# Reshaping a minibinder for a bacterial SUF system Fe-S cluster assembly protein

The surface that the binder covers on this SUF system Fe-S cluster assembly protein is made largely of loops. One loop sets acidic side chains beside a methionine and prolines, while a neighbouring patch offers a tryptophan, a lysine, leucines and exposed backbone.

Target sequence: MTLKDQVIAALKRVYDPEMPVNIYELGLIYGLEVNAEGSVEIRMTLTAPNCPVAGTLPGDVERAARAVPGVSSVKLELTFDPPWSKDRMSEAAKLALGLEDIIPIARLRR

Starting binder, 87 residues: SRAAIRRAERLKARHLRRARRYAGSPDFPRVAREIVDEVVRELGDDIDREILRWLRRARSPEAFEILLESAFNRYIRLQERRLAAQQ

Predicted complex (target, then binder):
């Protein structure tokens, strides 16, 4: 399991306080780079620019990534370009919330 | 029943349109509370209690719309399972 995989697992434990879905499955992570030295760069968004959690959620994300053994530094950029939309949610998150009936192609090929 | 499912589908579309119409309005908090009160009356005890709890807490129009759609879809799915179980 790579260091990047461990960082992703940590991000999946972070929740938007308004949603019963972790921020990774919500599609709030626009970019994630992890280098050999353990330097982590995160580009993320919020569900809206004036979201009440703008003051806390980025800190939670940074803290979760920094807690992964082997991570030496974390740089986090908050961006709203492109704006977030629900289409960025993972298929698993959409299914869990009942937002989509689409079954992944792999399941249909029985 | 099939009538309950069709009614829920119409209510879902109506409430989602209302939420979207007011998403950028300073009236959104009031309209969202009105929608929740109406949905609770319309769906009764069959509304998913966990989704309702989240729906009541949602401040952003984006989260509210997602949770509102989820509440209706879970309700409809419950009615569909009950209908299938009667056959």
């Amino acid at each position: 399991m790579t260091l990047k995989d461990q960082v992703i697992a940590a991000l999946k434990r972070v929740y938007d306080p308004e949603m019963p879905v972790n921020i990774y499955e919500l599609g709030l992570i626009y970019g994630l780079e992890v280098n050999a030295e353990g330097s982590v760069e995160i580009r993320m968004t919020l569900t809206a620019p004036n979201c009440p959690v703008a003051g806390t959620l980025p800190g939670d994300v940074e803290r979760a990534a920094r807690a992964v053994p082997g991570v030496s530094s974390v740089k986090l950029e908050l961006t709203f370009d492109p704006p977030w939309s629900k289409d960025r949610m993972s298929e698993a998150a959409k299914l869990a919330l009942g937002l989509e009936d689409i079954i992944p192609i792999a399941r249909l090929r029985r | 029943s099939r009538a309950a499912i069709r009614r829920a589908e119409r209510l879902k579309a109506r409430h989602l349109r209302r939420a979207r119409r007011y998403a950028g309005s300073p009236d959104f908090p009031r309209v969202a509370r009105e929608i929740v009160d109406e949905v609770v009356r319309e769906l009764g005890d069959d509304i998913d209690r966990e989704i309702l709890r989240w729906l009541r807490r949602a401040r952003s129009p984006e989260a509210f719309e997602i949770l509102l759609e989820s509440a209706f879809n879970r309700y409809i799915r419950l009615q569909e399972r009950r209908l299938a179980a009667q056959q």

All structures and binding outcomes here are computed, not measured. Each trial mutates the current lead, meaning the best binder so far, which at first is the starting design.

## Trial 1

In binder helix 4, Glu65 has no steady target contact, while Ser70 rests against target Leu97 and hydrogen-bonds to its backbone. Would you expect Glu65Leu/Ser70Tyr to loosen the binder's hold?

Result: Yes, the predicted hold is far looser, and the current lead stays. The variant cannot be placed reliably on the target. Tyrosine may be too large for the serine's site, though its effect is not isolated.

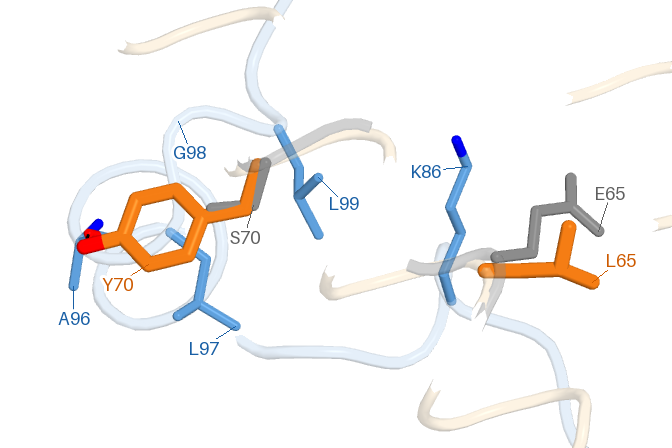
Ser70Tyr and Glu65Leu with target Lys86 and Ala96 to Leu99, showing old side chains in gray, new ones in orange and target residues in blue. In every panel, a dashed line is a polar contact in that particular model; the text goes by what most predictions agree on, which may be fewer bonds.

## Trial 2

Binder Arg57, in helix 3, hydrogen-bonds to the backbone of target Pro17. Binder Glu69, in helix 4, forms a salt bridge with target Lys86 and touches Leu99. What is the expected effect of Arg57Met/Glu69Met on binding?

Result: Essentially none is expected, and neither mutation is kept. Met57 has no steady contact, while Met69 lies against target Lys86 and Leu99. New salt bridges, from binder Glu65 to target Lys86 and binder Lys12 to target Asp101, may compensate.

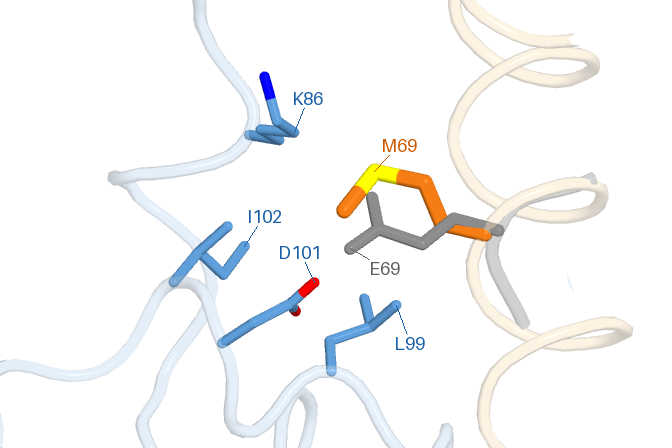
Glu69Met with target Lys86, Leu99, Asp101 and Ile102.

## Trial 3

Neither binder Leu11, in helix 1, nor Glu80, in helix 4, steadily touches the target. Is Leu11Asn/Glu80Leu positive, negative or null for affinity?

Result: Positive, by prediction, and the variant becomes the current lead. Asn11 makes no steady contact, and Leu80 only grazes target Ile102, Ile105 and Leu108. Binder Arg2 now meets target Ile105 and bonds to its backbone, despite nearing the positive target Arg110. The pair may help the target's largely hydrophobic C-terminal stretch settle against the binder.

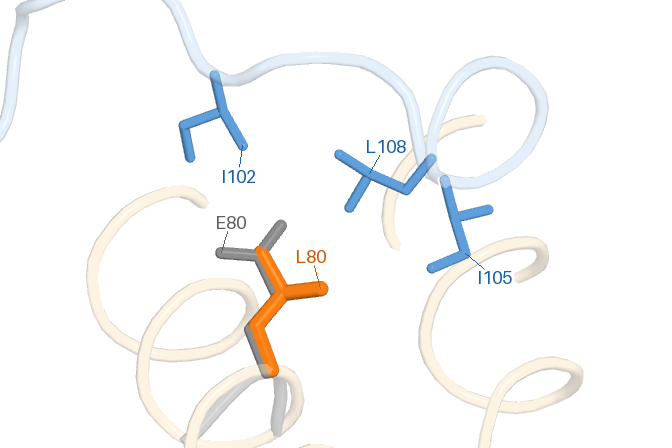
Glu80Leu with target Ile102, Ile105 and Leu108, the earlier binder superposed on the variant's pose.

## Trial 4

In binder helix 1, Arg6 and Glu9 both touch target Ile105. Glu9 also bonds to that residue's backbone and contacts target Pro104. Is Arg6Trp/Glu9Tyr likely to reinforce the interaction?

Result: No, it is predicted to undermine it, so the current lead stays. Both rings reach target Ile105, and Tyr9 adds target Ile102, but the glutamate's hydrogen bond and proline contact disappear. Aromatic packing seems a poor substitute for them.

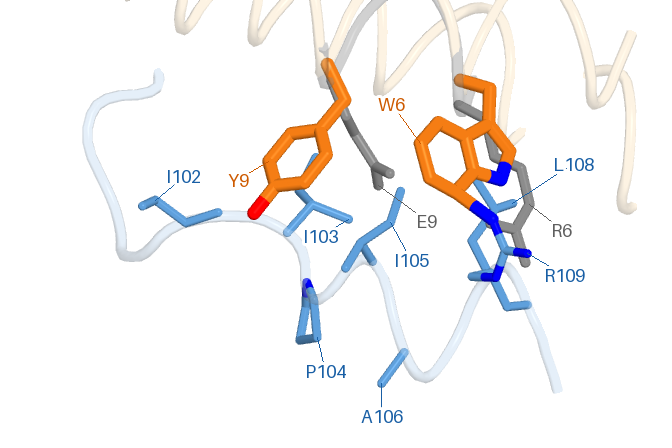
Glu9Tyr and Arg6Trp with target residues including Ile102, Pro104 and Ile105.

## Trial 5

In binder helix 4, Ala63 sits against target Glu18 and Met19, and Arg74 bonds to the backbone of target Ala96. Does Ala63Asn/Arg74Lys tighten or loosen the modelled complex?

Result: It tightens the modelled complex, and both mutations join the current lead. Asn63 keeps the packing and hydrogen-bonds to target Asp16, Glu18 and Thr47. Lys74 retains the backbone bond and adds contact with target Leu97. An amide plausibly suits this polar cluster, although either mutation could contribute.

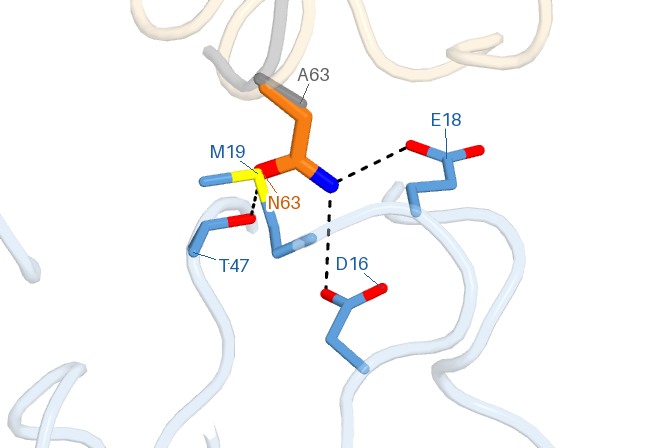
Ala63Asn with target Asp16, Glu18, Met19 and Thr47.

## Trial 6

Binder Asn63 bonds to target Asp16, Glu18 and Thr47, while Leu83, late in binder helix 4, brushes target Ile105. Is Asn63His/Leu83Val deleterious to binding?

Result: Yes, it is predicted to be deleterious and is dropped. His63 bonds to target Glu18 and Thr47 but misses Asp16, and Val83 loses touch. Binder Arg2 and Glu9 also lose their bonds to the backbone of target Ile105. The ring may fit the cluster less well, or valine may give the C-terminal stretch less support.

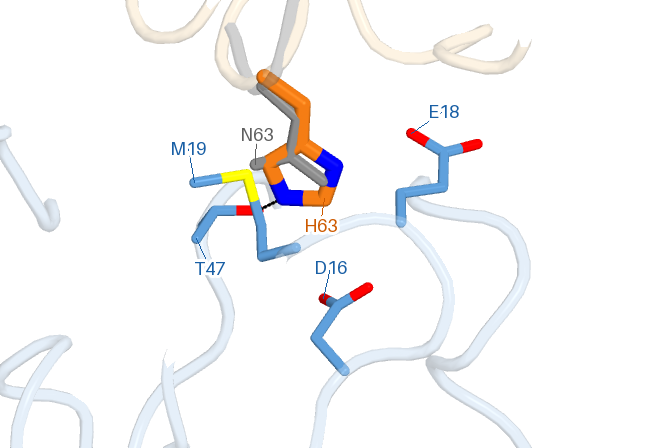
Asn63His with target Asp16, Glu18, Met19 and Thr47.

## Trial 7

In binder helix 4, Leu67 lies against target Met19 and Pro20, and Leu80 grazes target Ile102, Ile105 and Leu108. Would you expect Leu67Phe/Leu80Ala to loosen the hold?

Result: Yes, the computed hold loosens greatly, and the current lead stands. Phe67 keeps the same partners, while Ala80 grazes only target Leu108. Binder Arg2 and Glu9 again lose their bonds to target Ile105. Leu80 may matter more than its light contacts suggest, or the larger Phe67 may shift the binder.

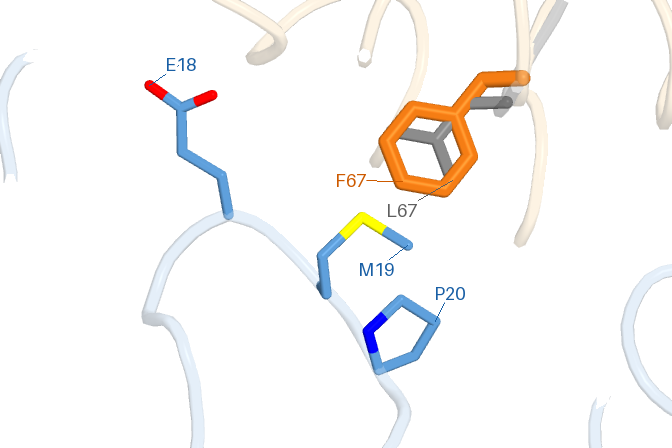
Leu67Phe with target Glu18, Met19 and Pro20.

## Trial 8

Binder loop residue Arg59 makes a backbone hydrogen bond to target Glu18. Binder Ile66, in helix 4, nestles against target Met19 and Trp84. How should Arg59Met/Ile66Lys affect binding?

Result: It is expected to diminish binding sharply and is discarded. No dependable bound arrangement emerges. Placing a charged lysine between hydrophobic side chains is the likelier cause, since methionine could still offer the backbone bond.

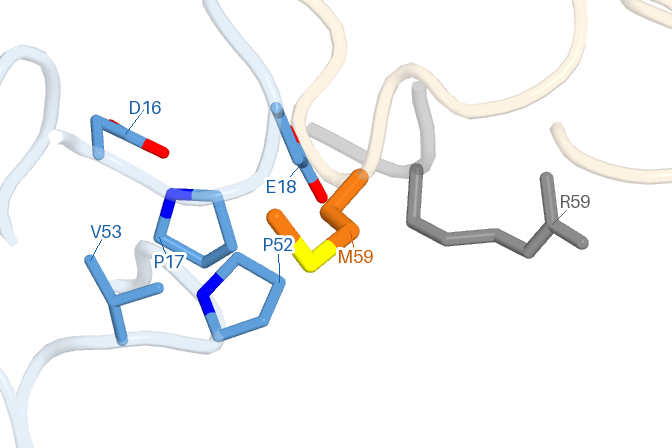
Arg59Met with target Asp16, Pro17, Glu18, Pro52 and Val53, the variant superposed on the earlier design's pose.

## Trial 9

Binder Lys74 bonds to the backbone of target Ala96 and touches Leu97, while binder Leu80 skims the target's C-terminal stretch. Would you rate Lys74Met/Leu80Phe positive, negative or null for affinity?

Result: Strongly negative in the prediction, so neither is kept. Met74 still touches target Leu97 but cannot donate the hydrogen bond, and Phe80 finds no steady partner. Binder Arg2 and Ile5 lose contact with target Ile105. Both the missing bond and the disturbed helix 1 contacts probably count.

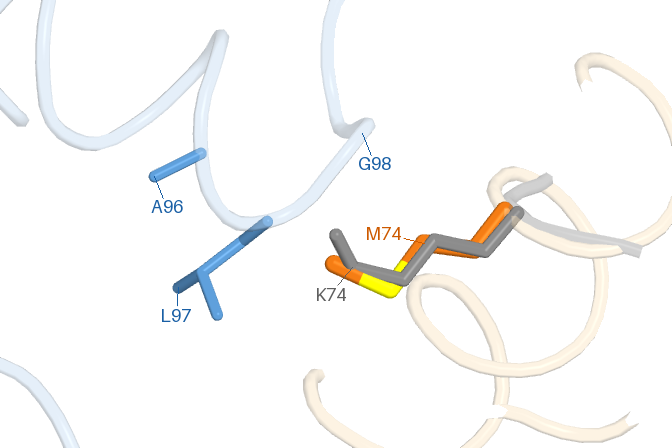
Lys74Met with target Ala96, Leu97 and Gly98.

## Trial 10

Binder Arg59 bonds through its backbone to target Glu18, and binder Lys74 engages target Ala96 and Leu97. Is the interaction likely to be reinforced by Arg59Val/Lys74Gln?

Result: No, the modelled interaction is undermined, and the current lead stays. Val59 preserves the backbone bond and adds contact with target Pro52, but Gln74 merely brushes target Ala96 to Gly98. As in trial 9, this suggests that position 74 needs a long, positively charged hydrogen-bond donor.

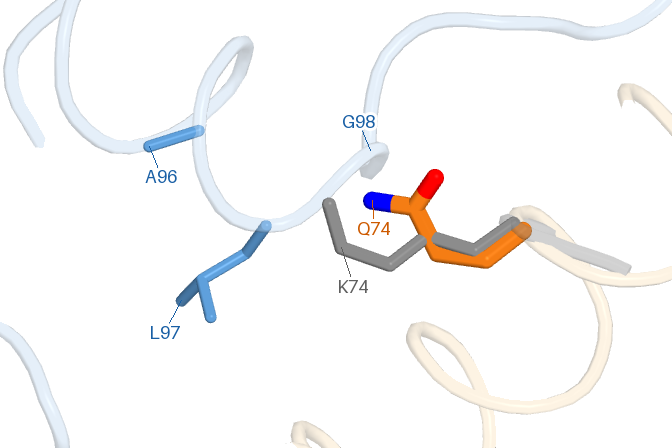
Lys74Gln with target Ala96, Leu97 and Gly98.

## Trial 11

Binder loop residue Ser60 makes a backbone bond to target Glu18, and binder Ser70 bonds to the backbone of target Leu97. In the model, does Ser60Arg/Ser70Val tighten or loosen the complex?

Result: It loosens the modelled complex greatly and is set aside. Arg60 gains salt bridges with target Asp16 and Glu18 and a hydrogen bond to Thr47. Val70 touches target Leu97 and Leu99 but lacks the serine's hydroxyl. Losing that bond, along with some contacts to the target's C-terminal stretch, may outweigh the gains.

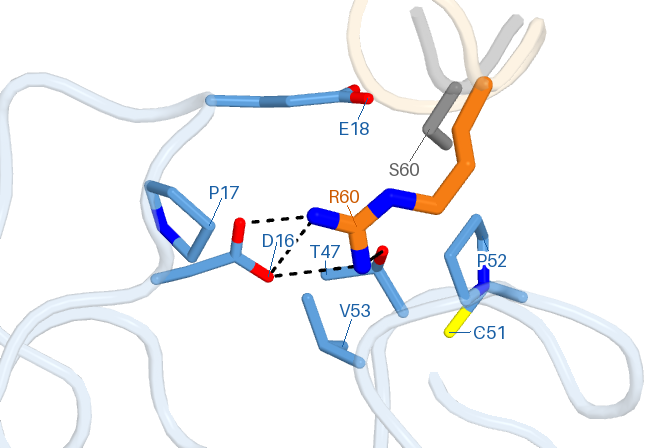
Ser60Arg with target residues including Asp16, Glu18, Thr47, Cys51 and Val53.

## Trial 12

Binder Ser60 and Asn63 both bond to target Glu18, and Asn63 also reaches target Asp16 and Thr47. Is Ser60Arg/Asn63Ala deleterious to binding?

Result: No, it is predicted to be about neutral, and the current lead is unchanged. Ala63 gives up the hydrogen bonds, but Arg60 engages the same target residues, so one position apparently covers for the other. This points toward Ser70Val as the problem in trial 11, although Arg60 might also have competed with Asn63 there.

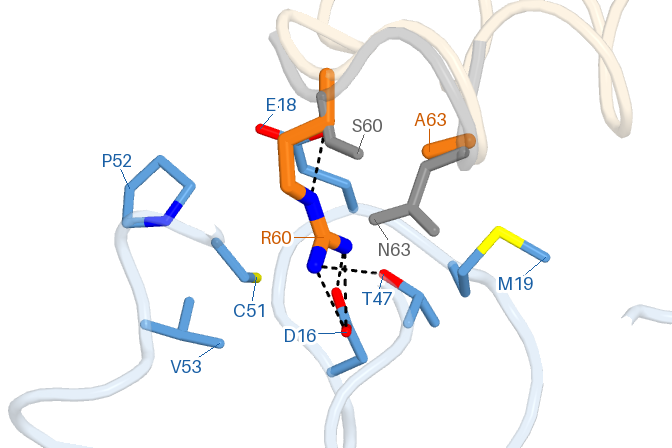
Ser60Arg and Asn63Ala with target residues including Asp16, Glu18, Met19 and Thr47.

## Trial 13

Binder Glu50, in helix 3, lightly touches target Pro20, while binder Glu69 pairs with target Lys86 and contacts Leu99. Would you expect Glu50Pro/Glu69Ile to loosen the hold?

Result: No, the predicted hold is about the same, and neither mutation is adopted. Pro50 has no steady contact, and Ile69 keeps only target Leu99. Binder Asn73 gains a bond to the backbone of target Glu100 as binder Arg77 loses its salt bridge there. Together with trial 2, this suggests that the Glu69 salt bridge is dispensable.

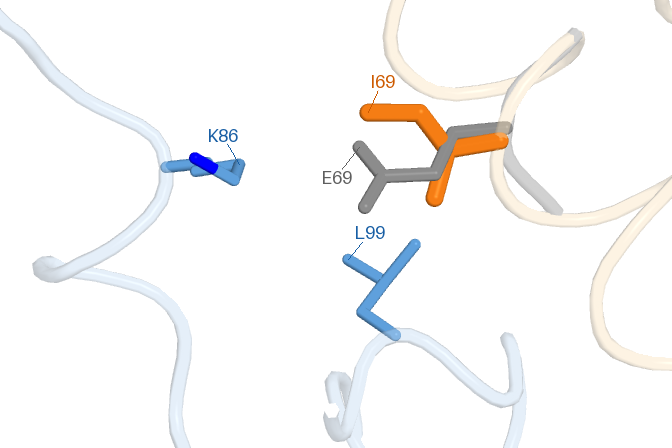
Glu69Ile with target Lys86 and Leu99.

## Trial 14

Binder Ser60 has its backbone bond to target Glu18, and binder Glu62, early in helix 4, rests against target Ala48. What effect on binding do you expect from Ser60Asn/Glu62Ile?

Result: It is expected to enhance binding, and the variant becomes the current lead. Asn60 keeps the backbone bond, hydrogen-bonds to target Thr47 and touches Cys51. Ile62 trades target Ala48 for Trp84. An amide beside a hydroxyl and a hydrophobe beside an aromatic ring are both plausible gains, but their shares cannot be separated.

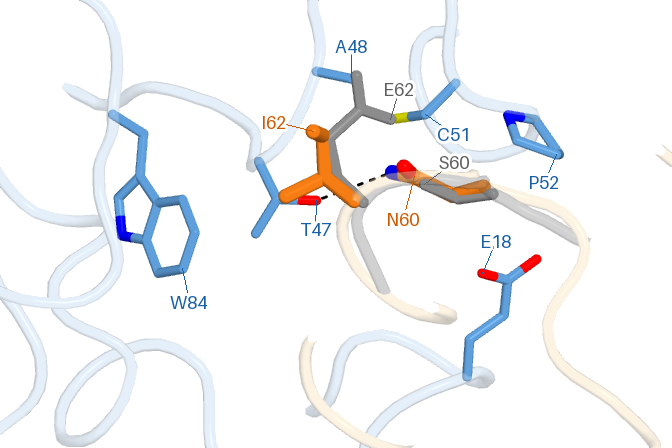
Ser60Asn and Glu62Ile with target Glu18, Thr47, Ala48, Cys51, Pro52 and Trp84.

## Trial 15

Binder Arg6 leans on target Ile105, and binder Arg57 bonds to the backbone of target Pro17. Is Arg6Leu/Arg57Leu positive, negative or null for affinity?

Result: Most likely null, according to the model, so the current lead stays. Leu6 maintains the packing, while Leu57 only skims target Glu18. Nonpolar contact seems sufficient at position 6, and the Arg57 bond again looks expendable.

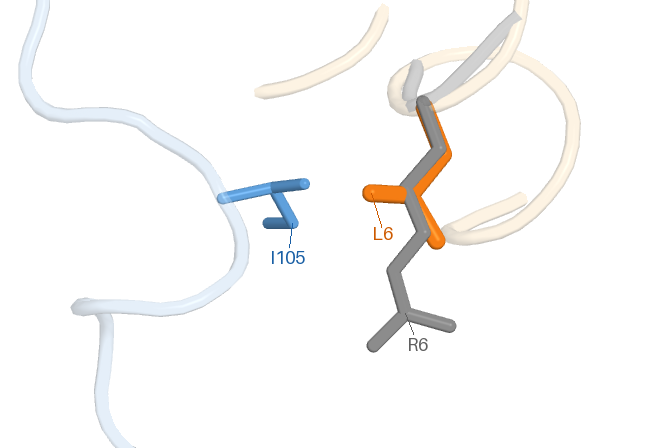
Arg6Leu with target Ile105.

## Trial 16

Binder Ile51, in helix 3, grazes target Leu97. Binder Arg77, in helix 4, bonds to the backbone of target Gly98 and Glu100, forms a salt bridge with the latter and touches Ile102. Is Ile51Ser/Arg77Phe likely to reinforce the interaction?

Result: No, the predicted interaction is left much as it is, and the variant is not kept. Ser51 has no steady contact, Phe77 touches only target Gly98, and binder Arg2 and Ile5 lose packing against target Ile105. The contacts do not explain why these losses cost so little.

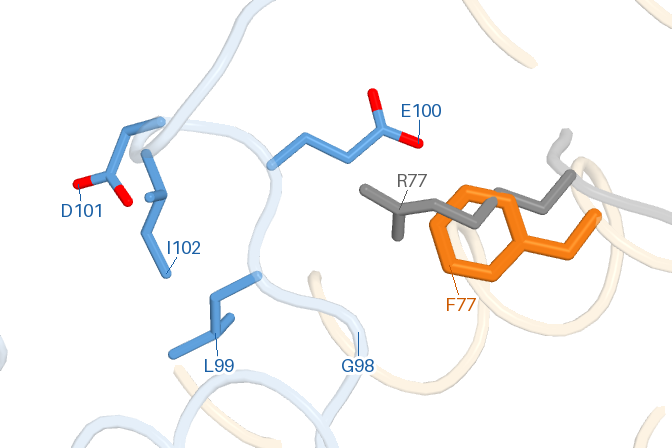
Arg77Phe with target Gly98 to Ile102.

## Trial 17

Binder Arg6 contacts target Ile105, and binder Ile66 fits against target Met19 and Trp84. Does Arg6Phe/Ile66Phe tighten or loosen the computed complex?

Result: It loosens the computed complex greatly, and the current lead stays. Phe6 still meets target Ile105, but Phe66 leaves the hydrophobic pair for target Lys86. Binder Arg2 and Glu9 also lose contacts with the target's C-terminal stretch. The ring is probably too bulky at position 66, though an aromatic at position 6 also features in the setback of trial 4.

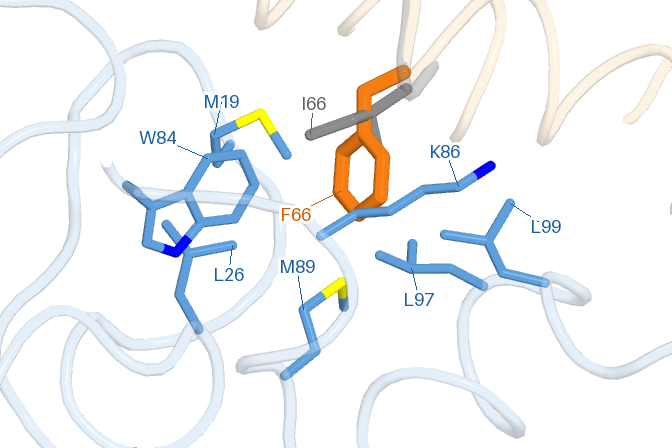
Ile66Phe with target residues including Met19, Trp84, Lys86 and Leu99.

## What this target wants from a binder

The best design comes from trial 14 and carries Leu11Asn/Ser60Asn/Glu62Ile/Ala63Asn/Arg74Lys/Glu80Leu. It is predicted to bind far better than the start.

Final binder: SRAAIRRAERNKARHLRRARRYAGSPDFPRVAREIVDEVVRELGDDIDREILRWLRRARNPINFEILLESAFNKYIRLQLRRLAAQQ

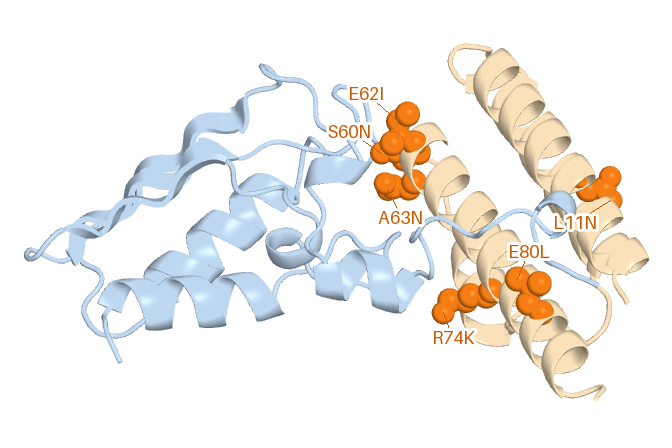
The whole final complex, with the target in pale blue, the binder in pale orange and side chains that differ from the start as orange spheres.

Because the mutations come in pairs, preferences at single positions remain inferences. The predictions favor hydrogen-bond donors facing target Asp16, Glu18 and Thr47, best supplied here by binder Asn60 and Asn63. Against target Met19, Pro20 and Trp84, they favor aliphatic side chains, as in binder Ile62, Ile66 and Leu67. Binder Trp54 also covers target Glu18 to Pro20 but is untested.

Along the backbone of target Ala96 and Leu97, they favor a small hydroxyl at binder position 70 and a long cationic donor at 74. Near target Ile105, they favor keeping binder Arg2 and Glu9, with leucine at 80. Binder positions 57, 69 and 77 appear more tolerant.

The predictions argue against lysine or an aromatic ring at binder position 66, bulky or nonpolar replacements for Ser70, and giving up the hydrogen bonds that binder positions 9 and 74 make to the target's backbone.